Scientist: The target is a response regulator from Pedobacter, possibly one domain of it. Both chains are numbered sequentially.
Target sequence: MRKVLIIEDDIDILNVMTTILKDSYHVLPISSPRQWKNDVEEFQPDIAIIDVHLGDEDGINICRELKSNSKTSHIKLVVTSALVIQPERLKEYCDAYLEKPFEIDNFTEIIEDVQLK
Starting nanobody, the first template: QVQLQESGGGLVQAGGSLRLSCAASGRDSNLYVWGWFRQAPGKEREFVTAINWVFDIRNYADSVKGRFTISRDNAKNTAYLQMNSLKPEDTAVYYCAGRSTTNSVRSGRADYWGQGTQVTVSS

In silico complex, binder last:
Amino acid sequence: MRKVLIIEDDIDILNVMTTILKDSYHVLPISSPRQWKNDVEEFQPDIAIIDVHLGDEDGINICRELKSNSKTSHIKLVVTSALVIQPERLKEYCDAYLEKPFEIDNFTEIIEDVQLK
Amino acid sequence: QVQLQESGGGLVQAGGSLRLSCAASGRDSNLYVWGWFRQAPGKEREFVTAINWVFDIRNYADSVKGRFTISRDNAKNTAYLQMNSLKPEDTAVYYCAGRSTTNSVRSGRADYWGQGTQVTVSS
């Protein structure tokens, strides 16, 4: 099964995402990005779902670091946000963008679709 | 309010080709995701293909892979469906769909729908 890392500080949203994906993917849910580099290194995700707003940490910065490192640039990155962001501005940093609130079927479809890139 | 208008439908013999167009017009008509659906008489509307042009993600139903190609002309605000190697089972009304977010249209969730264009493939 493909491996999905989820970085989302809202526990309710994190639990919903995990529940939706766990039957089809190996999921590592994390609510704090403090150790994200270690989490990526140990888990070796194929896909990472990263919320833009992670308290003091900026999820876009995590995406930028993953894309710029040749050991992690293969990870498909899905950015989620409750704020309206022009998706054109994100294409340098991620492979898909999911605007909150979202429906379950759109969530699963985005995760499937990003793998086609 | 966005209006979608399909064109390019018609009658074609099996093995032939058609190109469908879907033009978007109206206020805030710059859509991020475009899709094509089709409905044959007595059948449910089914997904054919979609493009997310921001992230360059294209999806095709299994029944059309390798024969149909979706594309987008940003300057003309128009999506295209190139249909090659047409079969009688491709006969349907084809609908254009669009979303103003990057969320998927594949499950039939779209902000805007066209009126449809008939494609008929004779044997």
The structures and binding effects discussed here are all inferred by computation; none has been measured. First edit: Ser107Asp, in CDR3. What does the serine do in the template?

Colleague: Its side chain hydrogen-bonds to the target's Asp105 and packs there, while its backbone hydrogen-bonds to the target's Glu109. The variant is inferior by the score, so the template stays. Asp107 isn't placed with confidence. A likely reason is repulsion, since the edit brings a negative charge towards two acidic target residues.

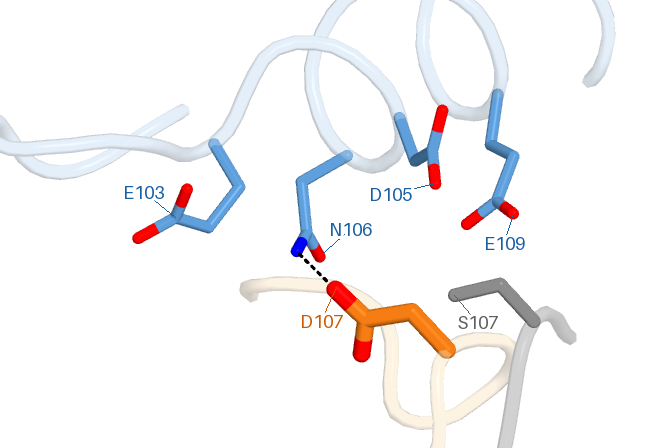
Ser107Asp, with the old side chain gray, the new one orange, and the target's Glu103, Asp105, Asn106 and Glu109 blue. Throughout, dashed lines are the polar contacts of just the one model drawn; the text follows the consensus of the predictions, so the two can differ.

Scientist: Next door in CDR3, what about Arg106Glu, which reverses a charge?

Colleague: Arg106 forms salt bridges with the target's Glu112 and Asp113. It also packs on Glu109 and hydrogen-bonds to that residue's backbone. The predicted effect of the edit is strongly negative, and the template is kept. The model gives no reliable position for Glu106. Presumably an acid here loses the attraction to Glu112 and Asp113 and is repelled instead.

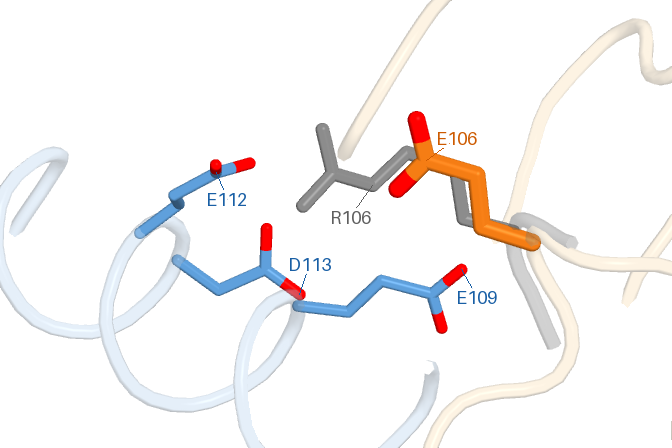
Arg106Glu beside the target's Glu109, Glu112 and Asp113.

Scientist: Now two conservative CDR3 edits together: Ser107Thr keeps a hydroxyl, and Arg109Lys keeps a positive charge.

Colleague: Ser107 has the contacts already described, with Asp105 and Glu109. Arg109 packs on the target's Glu103 and Asp105 and forms salt bridges with both. Predicted binding is reduced, and neither edit is carried forward. Both new side chains are modelled without confidence, so the contacts don't explain the result, and the pair doesn't show which edit is responsible.

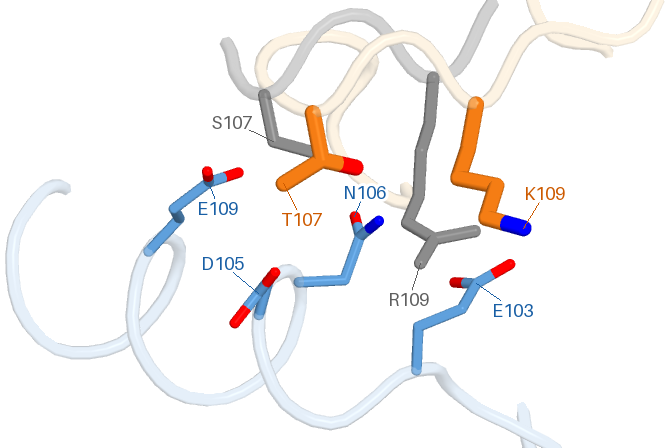
Ser107Thr and Arg109Lys, with the target's Glu103, Asp105, Asn106 and Glu109.

Scientist: Suppose Arg109Lys comes instead with Asn103Tyr, also in CDR3?

Colleague: Asn103's side chain hydrogen-bonds to the backbone of the target's Glu99; Arg109 has its two salt bridges. This variant is superior by the score and becomes the template, with Tyr103 and Lys109 carried forward. Tyr103 keeps the bond to Glu99 and packs on Leu98, Asn106 and Ile110. Lys109 keeps only the salt bridge with Glu103. Nearby, the binder's Asn59 now packs on Leu116, and Ser104 trades bonds to Asn106 and Glu109 for one to Asp113. Thr102 loses its bond to the backbone of Tyr97. The larger side chain's extra packing may help, but the two edits are not separated.

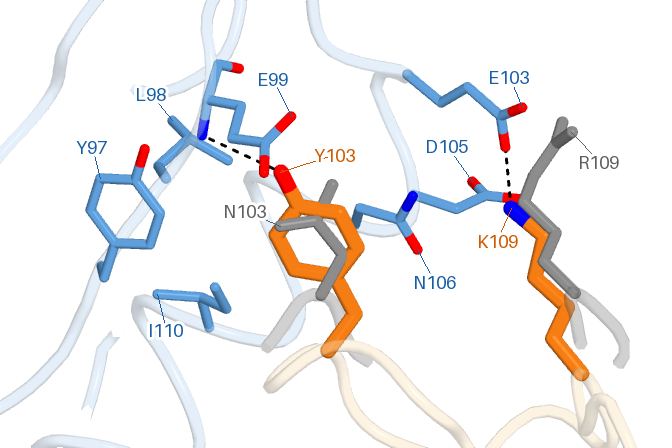
Asn103Tyr and Arg109Lys, with the target's Tyr97, Leu98, Glu99, Glu103, Asp105, Asn106 and Ile110.

Scientist: With that template, take two arginines to isoleucine: Arg58Ile in CDR2 and Arg99Ile in CDR3.

Colleague: Arg58 only grazes the target's Leu116, whereas Arg99 hydrogen-bonds to Asn106. The pair is predicted to be severely damaging, and the template stands. Neither isoleucine settles into a trustworthy position. One plausible factor is that isoleucine cannot replace arginine's hydrogen bond to Asn106, though the joint test cannot assign the loss to either edit.

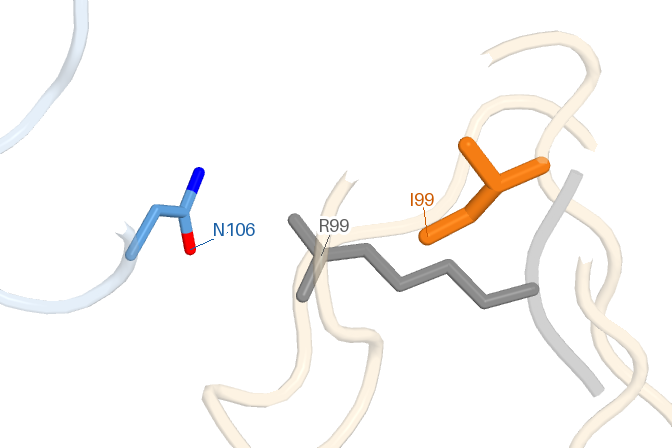
Arg99Ile beside the target's Asn106.

Scientist: And Thr102Ser with Arg106Thr, both in CDR3?

Colleague: Thr102 packs on the target's Pro87. Arg106 packs on Glu109 and bridges to Glu112 and Asp113. The modelled interface deteriorates sharply, so neither edit is kept. Ser102 leaves Pro87 and makes only slight contact with Asn106 and Glu109. Thr106 packs on Glu112 and hydrogen-bonds to Asp113 through both side chain and backbone. Even so, threonine has no charge to replace the salt bridges, which probably contributes. Several neighbours shift too: Asn59 loses its bond to Asp113, for example, while Arg99 gains a salt bridge with Glu109.

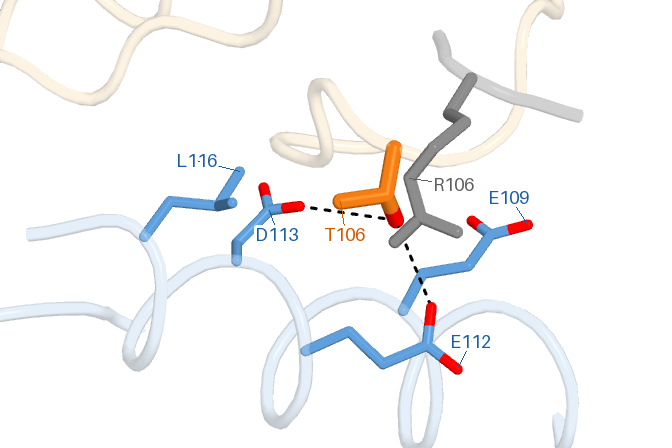
Arg106Thr, with the target's Glu109, Glu112, Asp113 and Leu116.

Scientist: Next, Phe55Val in CDR2, paired with Lys109Trp in CDR3.

Colleague: Phe55 packs on six target residues, Pro87, Lys91, Cys94, Asp95, Ala96 and Tyr97, and its backbone hydrogen-bonds to Lys117. Lys109 forms the salt bridge with Glu103. By the score, the variant is far inferior to the template, which remains in place. The model is unsure of both new side chains. Valine is smaller than phenylalanine and tryptophan is uncharged, so either edit could be costly; their shares are unknown.

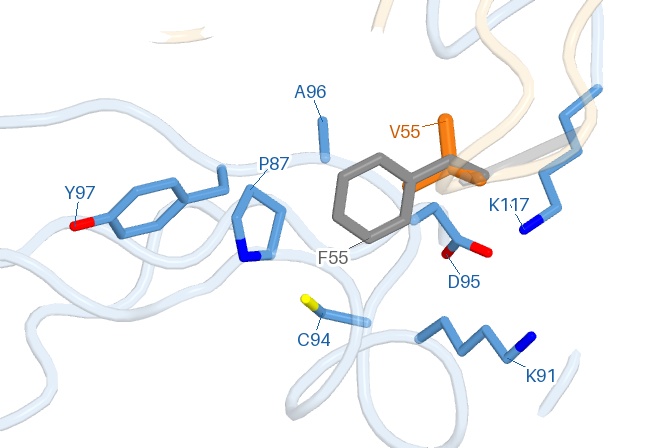
Phe55Val, laid onto the earlier design's pose, with the target's Pro87, Lys91, Cys94, Asp95, Ala96, Tyr97 and Lys117.

Scientist: Position 103 again, alone this time: Tyr103Asp.

Colleague: In the template, Tyr103 packs on the target's Leu98, Asn106 and Ile110 and hydrogen-bonds to the backbone of Glu99. The predicted effect is positive, so Asp103 joins Lys109 in the new template. Asp103 gives up those other partners but packs on Asn106 and hydrogen-bonds to it. Ser104 regains its bonds to Asn106 and Glu109 while losing the one to Asp113, and Lys109 now packs on Glu103. Arg99 and Ser107 each lose a side-chain hydrogen bond, to Asn106 and Glu109 respectively. A small polar side chain may suit polar Asn106, but with contacts both won and lost, that explanation is tentative.

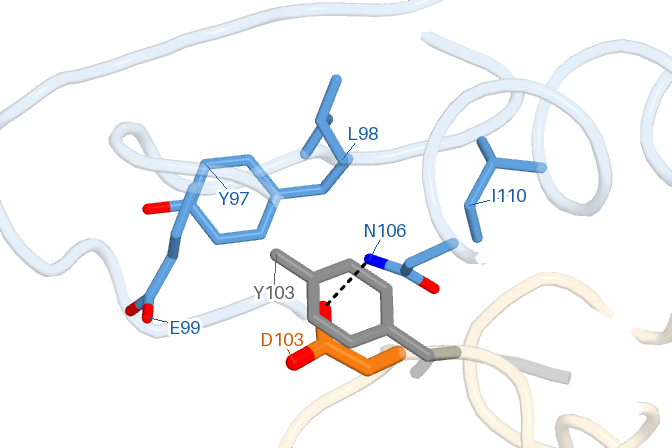
Tyr103Asp, with the target's Tyr97, Leu98, Glu99, Asn106 and Ile110.

Scientist: On this template, how about Trp53Tyr in CDR2 with Ser107Thr in CDR3?

Colleague: Trp53 merely brushes the target's Glu88, and Ser107 now has just its backbone hydrogen bond to Glu109. Predicted binding is reduced; the template doesn't change. Tyr53 has no steady contact. Thr107 packs on Asp105 and Glu109, but the backbone bond is gone, which may matter. The pairing leaves the cause open.

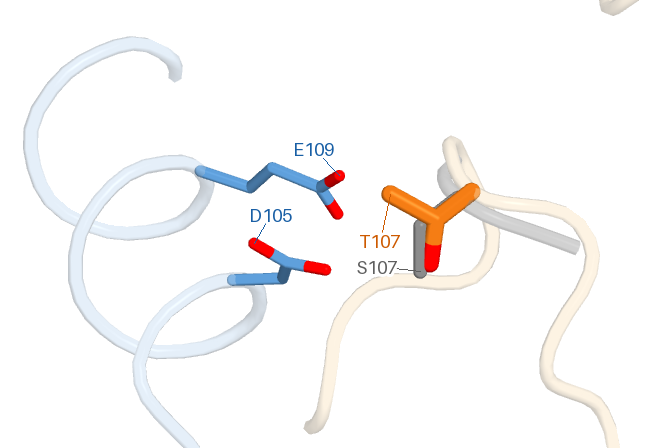
Ser107Thr beside the target's Asp105 and Glu109.

Scientist: Ile57Phe, in CDR2, puts a larger hydrophobic group at the interface. What does it replace?

Colleague: Ile57 packs on the target's Asp113 and Lys117. The edit is predicted to be highly damaging, and isoleucine stays. Phe57 actually touches more of the target, adding Ala96 and Val114, while Asn59 loses its packing on Leu116. The contact list doesn't account for so large a drop; the bulkier ring may fit poorly.

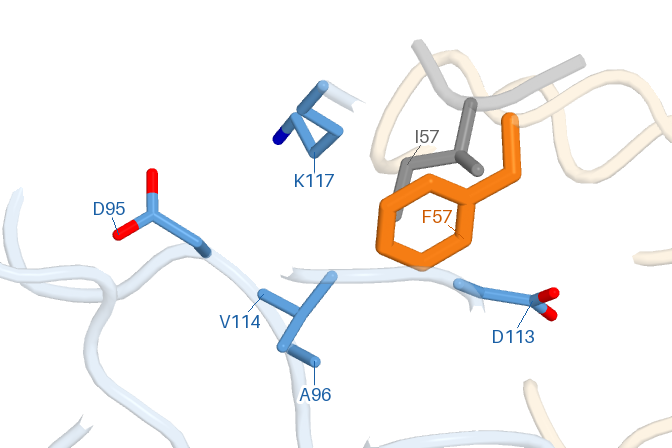
Ile57Phe, with the target's Asp95, Ala96, Asp113, Val114 and Lys117.

Scientist: Arg106Phe swaps charge for an aromatic ring. Same contacts at stake?

Colleague: Yes: salt bridges with the target's Glu112 and Asp113, plus packing on Glu109 and a hydrogen bond to its backbone. The modelled interface deteriorates greatly, and Arg106 is retained. Phe106 has no dependable placement. Being uncharged, it cannot form salt bridges with those acids, which is the likeliest problem.

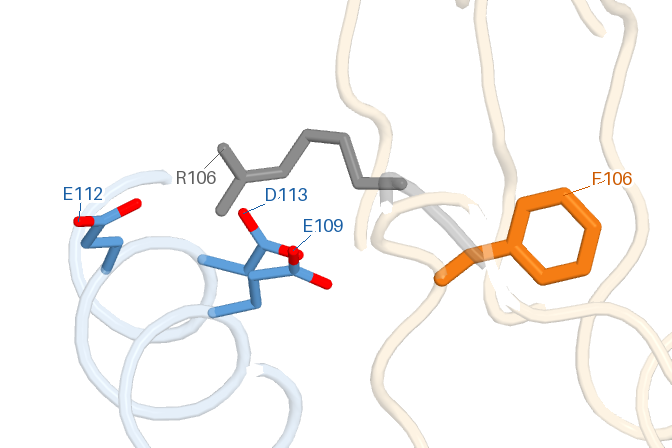
Arg106Phe, laid onto the earlier design's pose, with the target's Glu109, Glu112 and Asp113.

Scientist: What if Arg58Thr in CDR2 is combined with Lys109Arg in CDR3?

Colleague: Arg58 is still only at the fringe of the target's Leu116. Lys109 packs on Glu103 and forms a salt bridge with it. Predicted binding is essentially unchanged, so the template isn't replaced. Thr58 has the same marginal contact, and Arg109 repeats lysine's contacts. Keeping the positive charge opposite Glu103 probably explains why position 109 tolerates the swap.

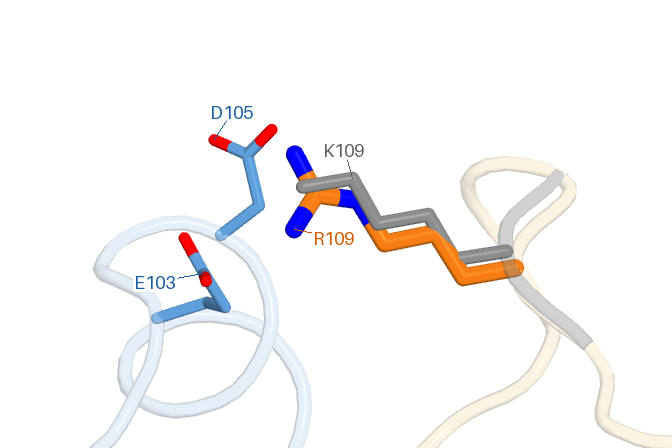
Lys109Arg beside the target's Glu103 and Asp105.

Scientist: Phe55Gln, then: a polar side chain in CDR2, with no second edit.

Colleague: Phe55 still has its packing against Pro87, Lys91, Cys94, Asp95, Ala96 and Tyr97 on the target, and its backbone bond to Lys117. The variant is inferior by a wide margin, and phenylalanine stays. Gln55 cannot be positioned confidently. Glutamine is polar and lacks the aromatic ring, so it probably replaces that broad packing poorly.

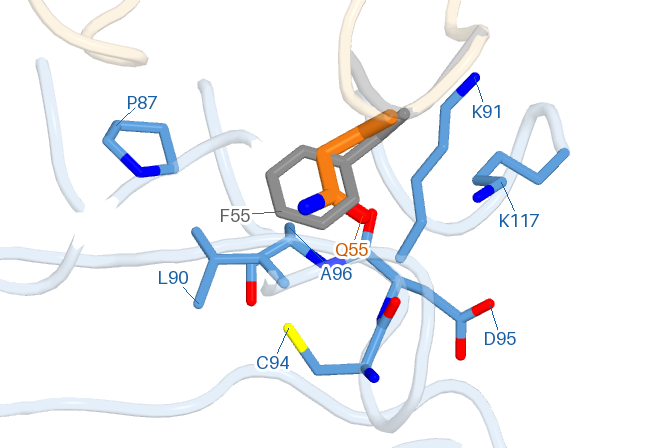
Phe55Gln, with the target's Pro87, Leu90, Lys91, Cys94, Asp95, Ala96 and Lys117.

Scientist: Ile57 packs beside an acid, Asp113. Does Ile57Lys make use of it?

Colleague: Ile57 also packs on the target's Lys117, so there is a positive charge nearby as well. The predicted effect is strongly negative, and the edit is dropped. Lys57 hydrogen-bonds to the backbone of Leu116 but forms no salt bridge with Asp113. It lies near the target's Lys76, a like charge, and Phe55 loses its backbone bond to Lys117. Charge repulsion is a reasonable suspect.

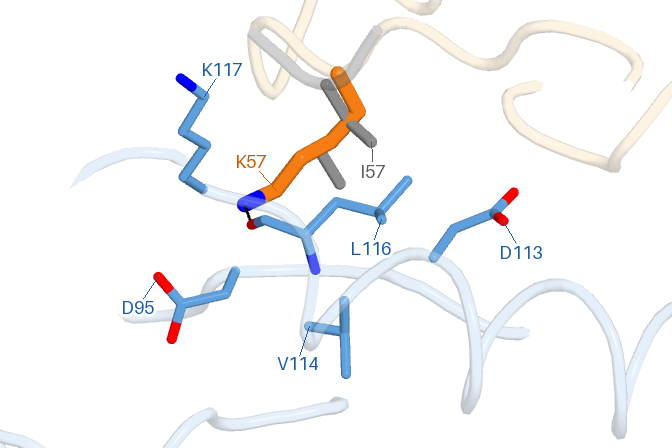
Ile57Lys, with the target's Asp95, Asp113, Val114, Leu116 and Lys117.

Scientist: Consider two neighbours in CDR3 together, Arg106His and Ser107Gly.

Colleague: Arg106 has its salt bridges to the target's Glu112 and Asp113 and its contacts with Glu109. Ser107 offers its backbone hydrogen bond to Glu109. The pair is predicted to be very damaging, leaving the template as it was. Gly107 keeps the backbone bond, but His106 barely reaches Glu109 and Asp113, and Lys109 no longer packs on Glu103. The lost salt bridges are a likely contributor, though glycine's share is unresolved.

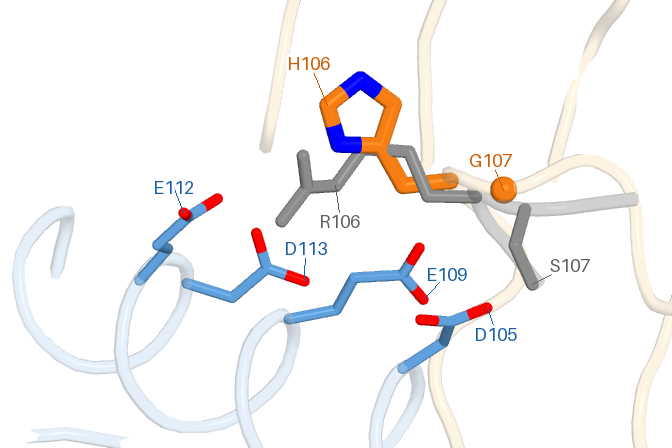
Arg106His and Ser107Gly, with the target's Asp105, Glu109, Glu112 and Asp113.

Scientist: Last, Arg58Tyr and Asn59His, both in CDR2.

Colleague: Arg58 has its marginal contact with the target's Leu116. Asn59 packs on Leu116 and hydrogen-bonds to Asp113. The variant is inferior by the score, and neither edit is adopted. Tyr58 and His59 reproduce the old contacts, so those give no explanation.

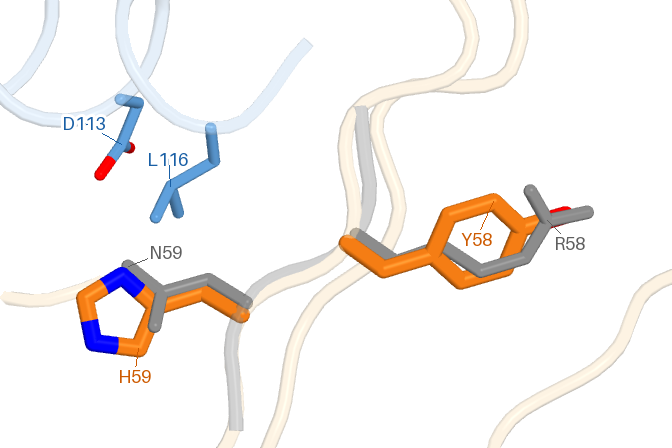
Arg58Tyr and Asn59His beside the target's Asp113 and Leu116.

Scientist: Which design finishes ahead?

Colleague: The template from the Tyr103Asp edit. It differs from the start by Asn103Asp and Arg109Lys, and is predicted to be far better, with moderate confidence in the modelled interface.
Final sequence: QVQLQESGGGLVQAGGSLRLSCAASGRDSNLYVWGWFRQAPGKEREFVTAINWVFDIRNYADSVKGRFTISRDNAKNTAYLQMNSLKPEDTAVYYCAGRSTTDSVRSGKADYWGQGTQVTVSS

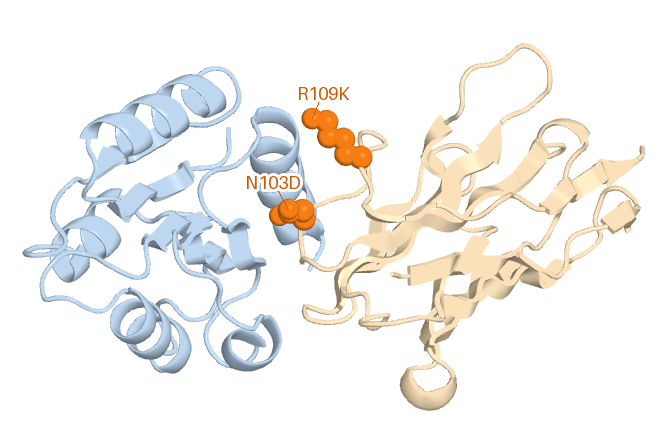
The whole final complex, with the target pale blue, the binder pale orange, and the side chains that differ from the start shown as orange spheres.

Scientist: So what does this target want from a binder?

Colleague: The predictions favor an aromatic, hydrophobic residue at 55, where phenylalanine covers the surface around Pro87 and Ala96; glutamine alone is costly there. They favor isoleucine at 57, over both a larger ring and a positive charge. At 106 they favor arginine facing Glu109, Glu112 and Asp113: glutamate and phenylalanine each fail alone, and threonine and histidine do in pairs.

At 109, lysine or arginine can pair with Glu103. At 103, aspartate is preferred to tyrosine, so more packing isn't automatically better. Serine is the safest choice at 107: aspartate is unfavorable alone, while threonine and glycine appear only in losing pairs. Arg99 and Asn59 also deserve caution, though their edits were never isolated. Position 58 has little contact and seems more permissive, at least to threonine.

Above all, avoid adding negative charge opposite the acidic patch at 106 and 107. Asp103 shows that this is a local rule, not a ban on acids.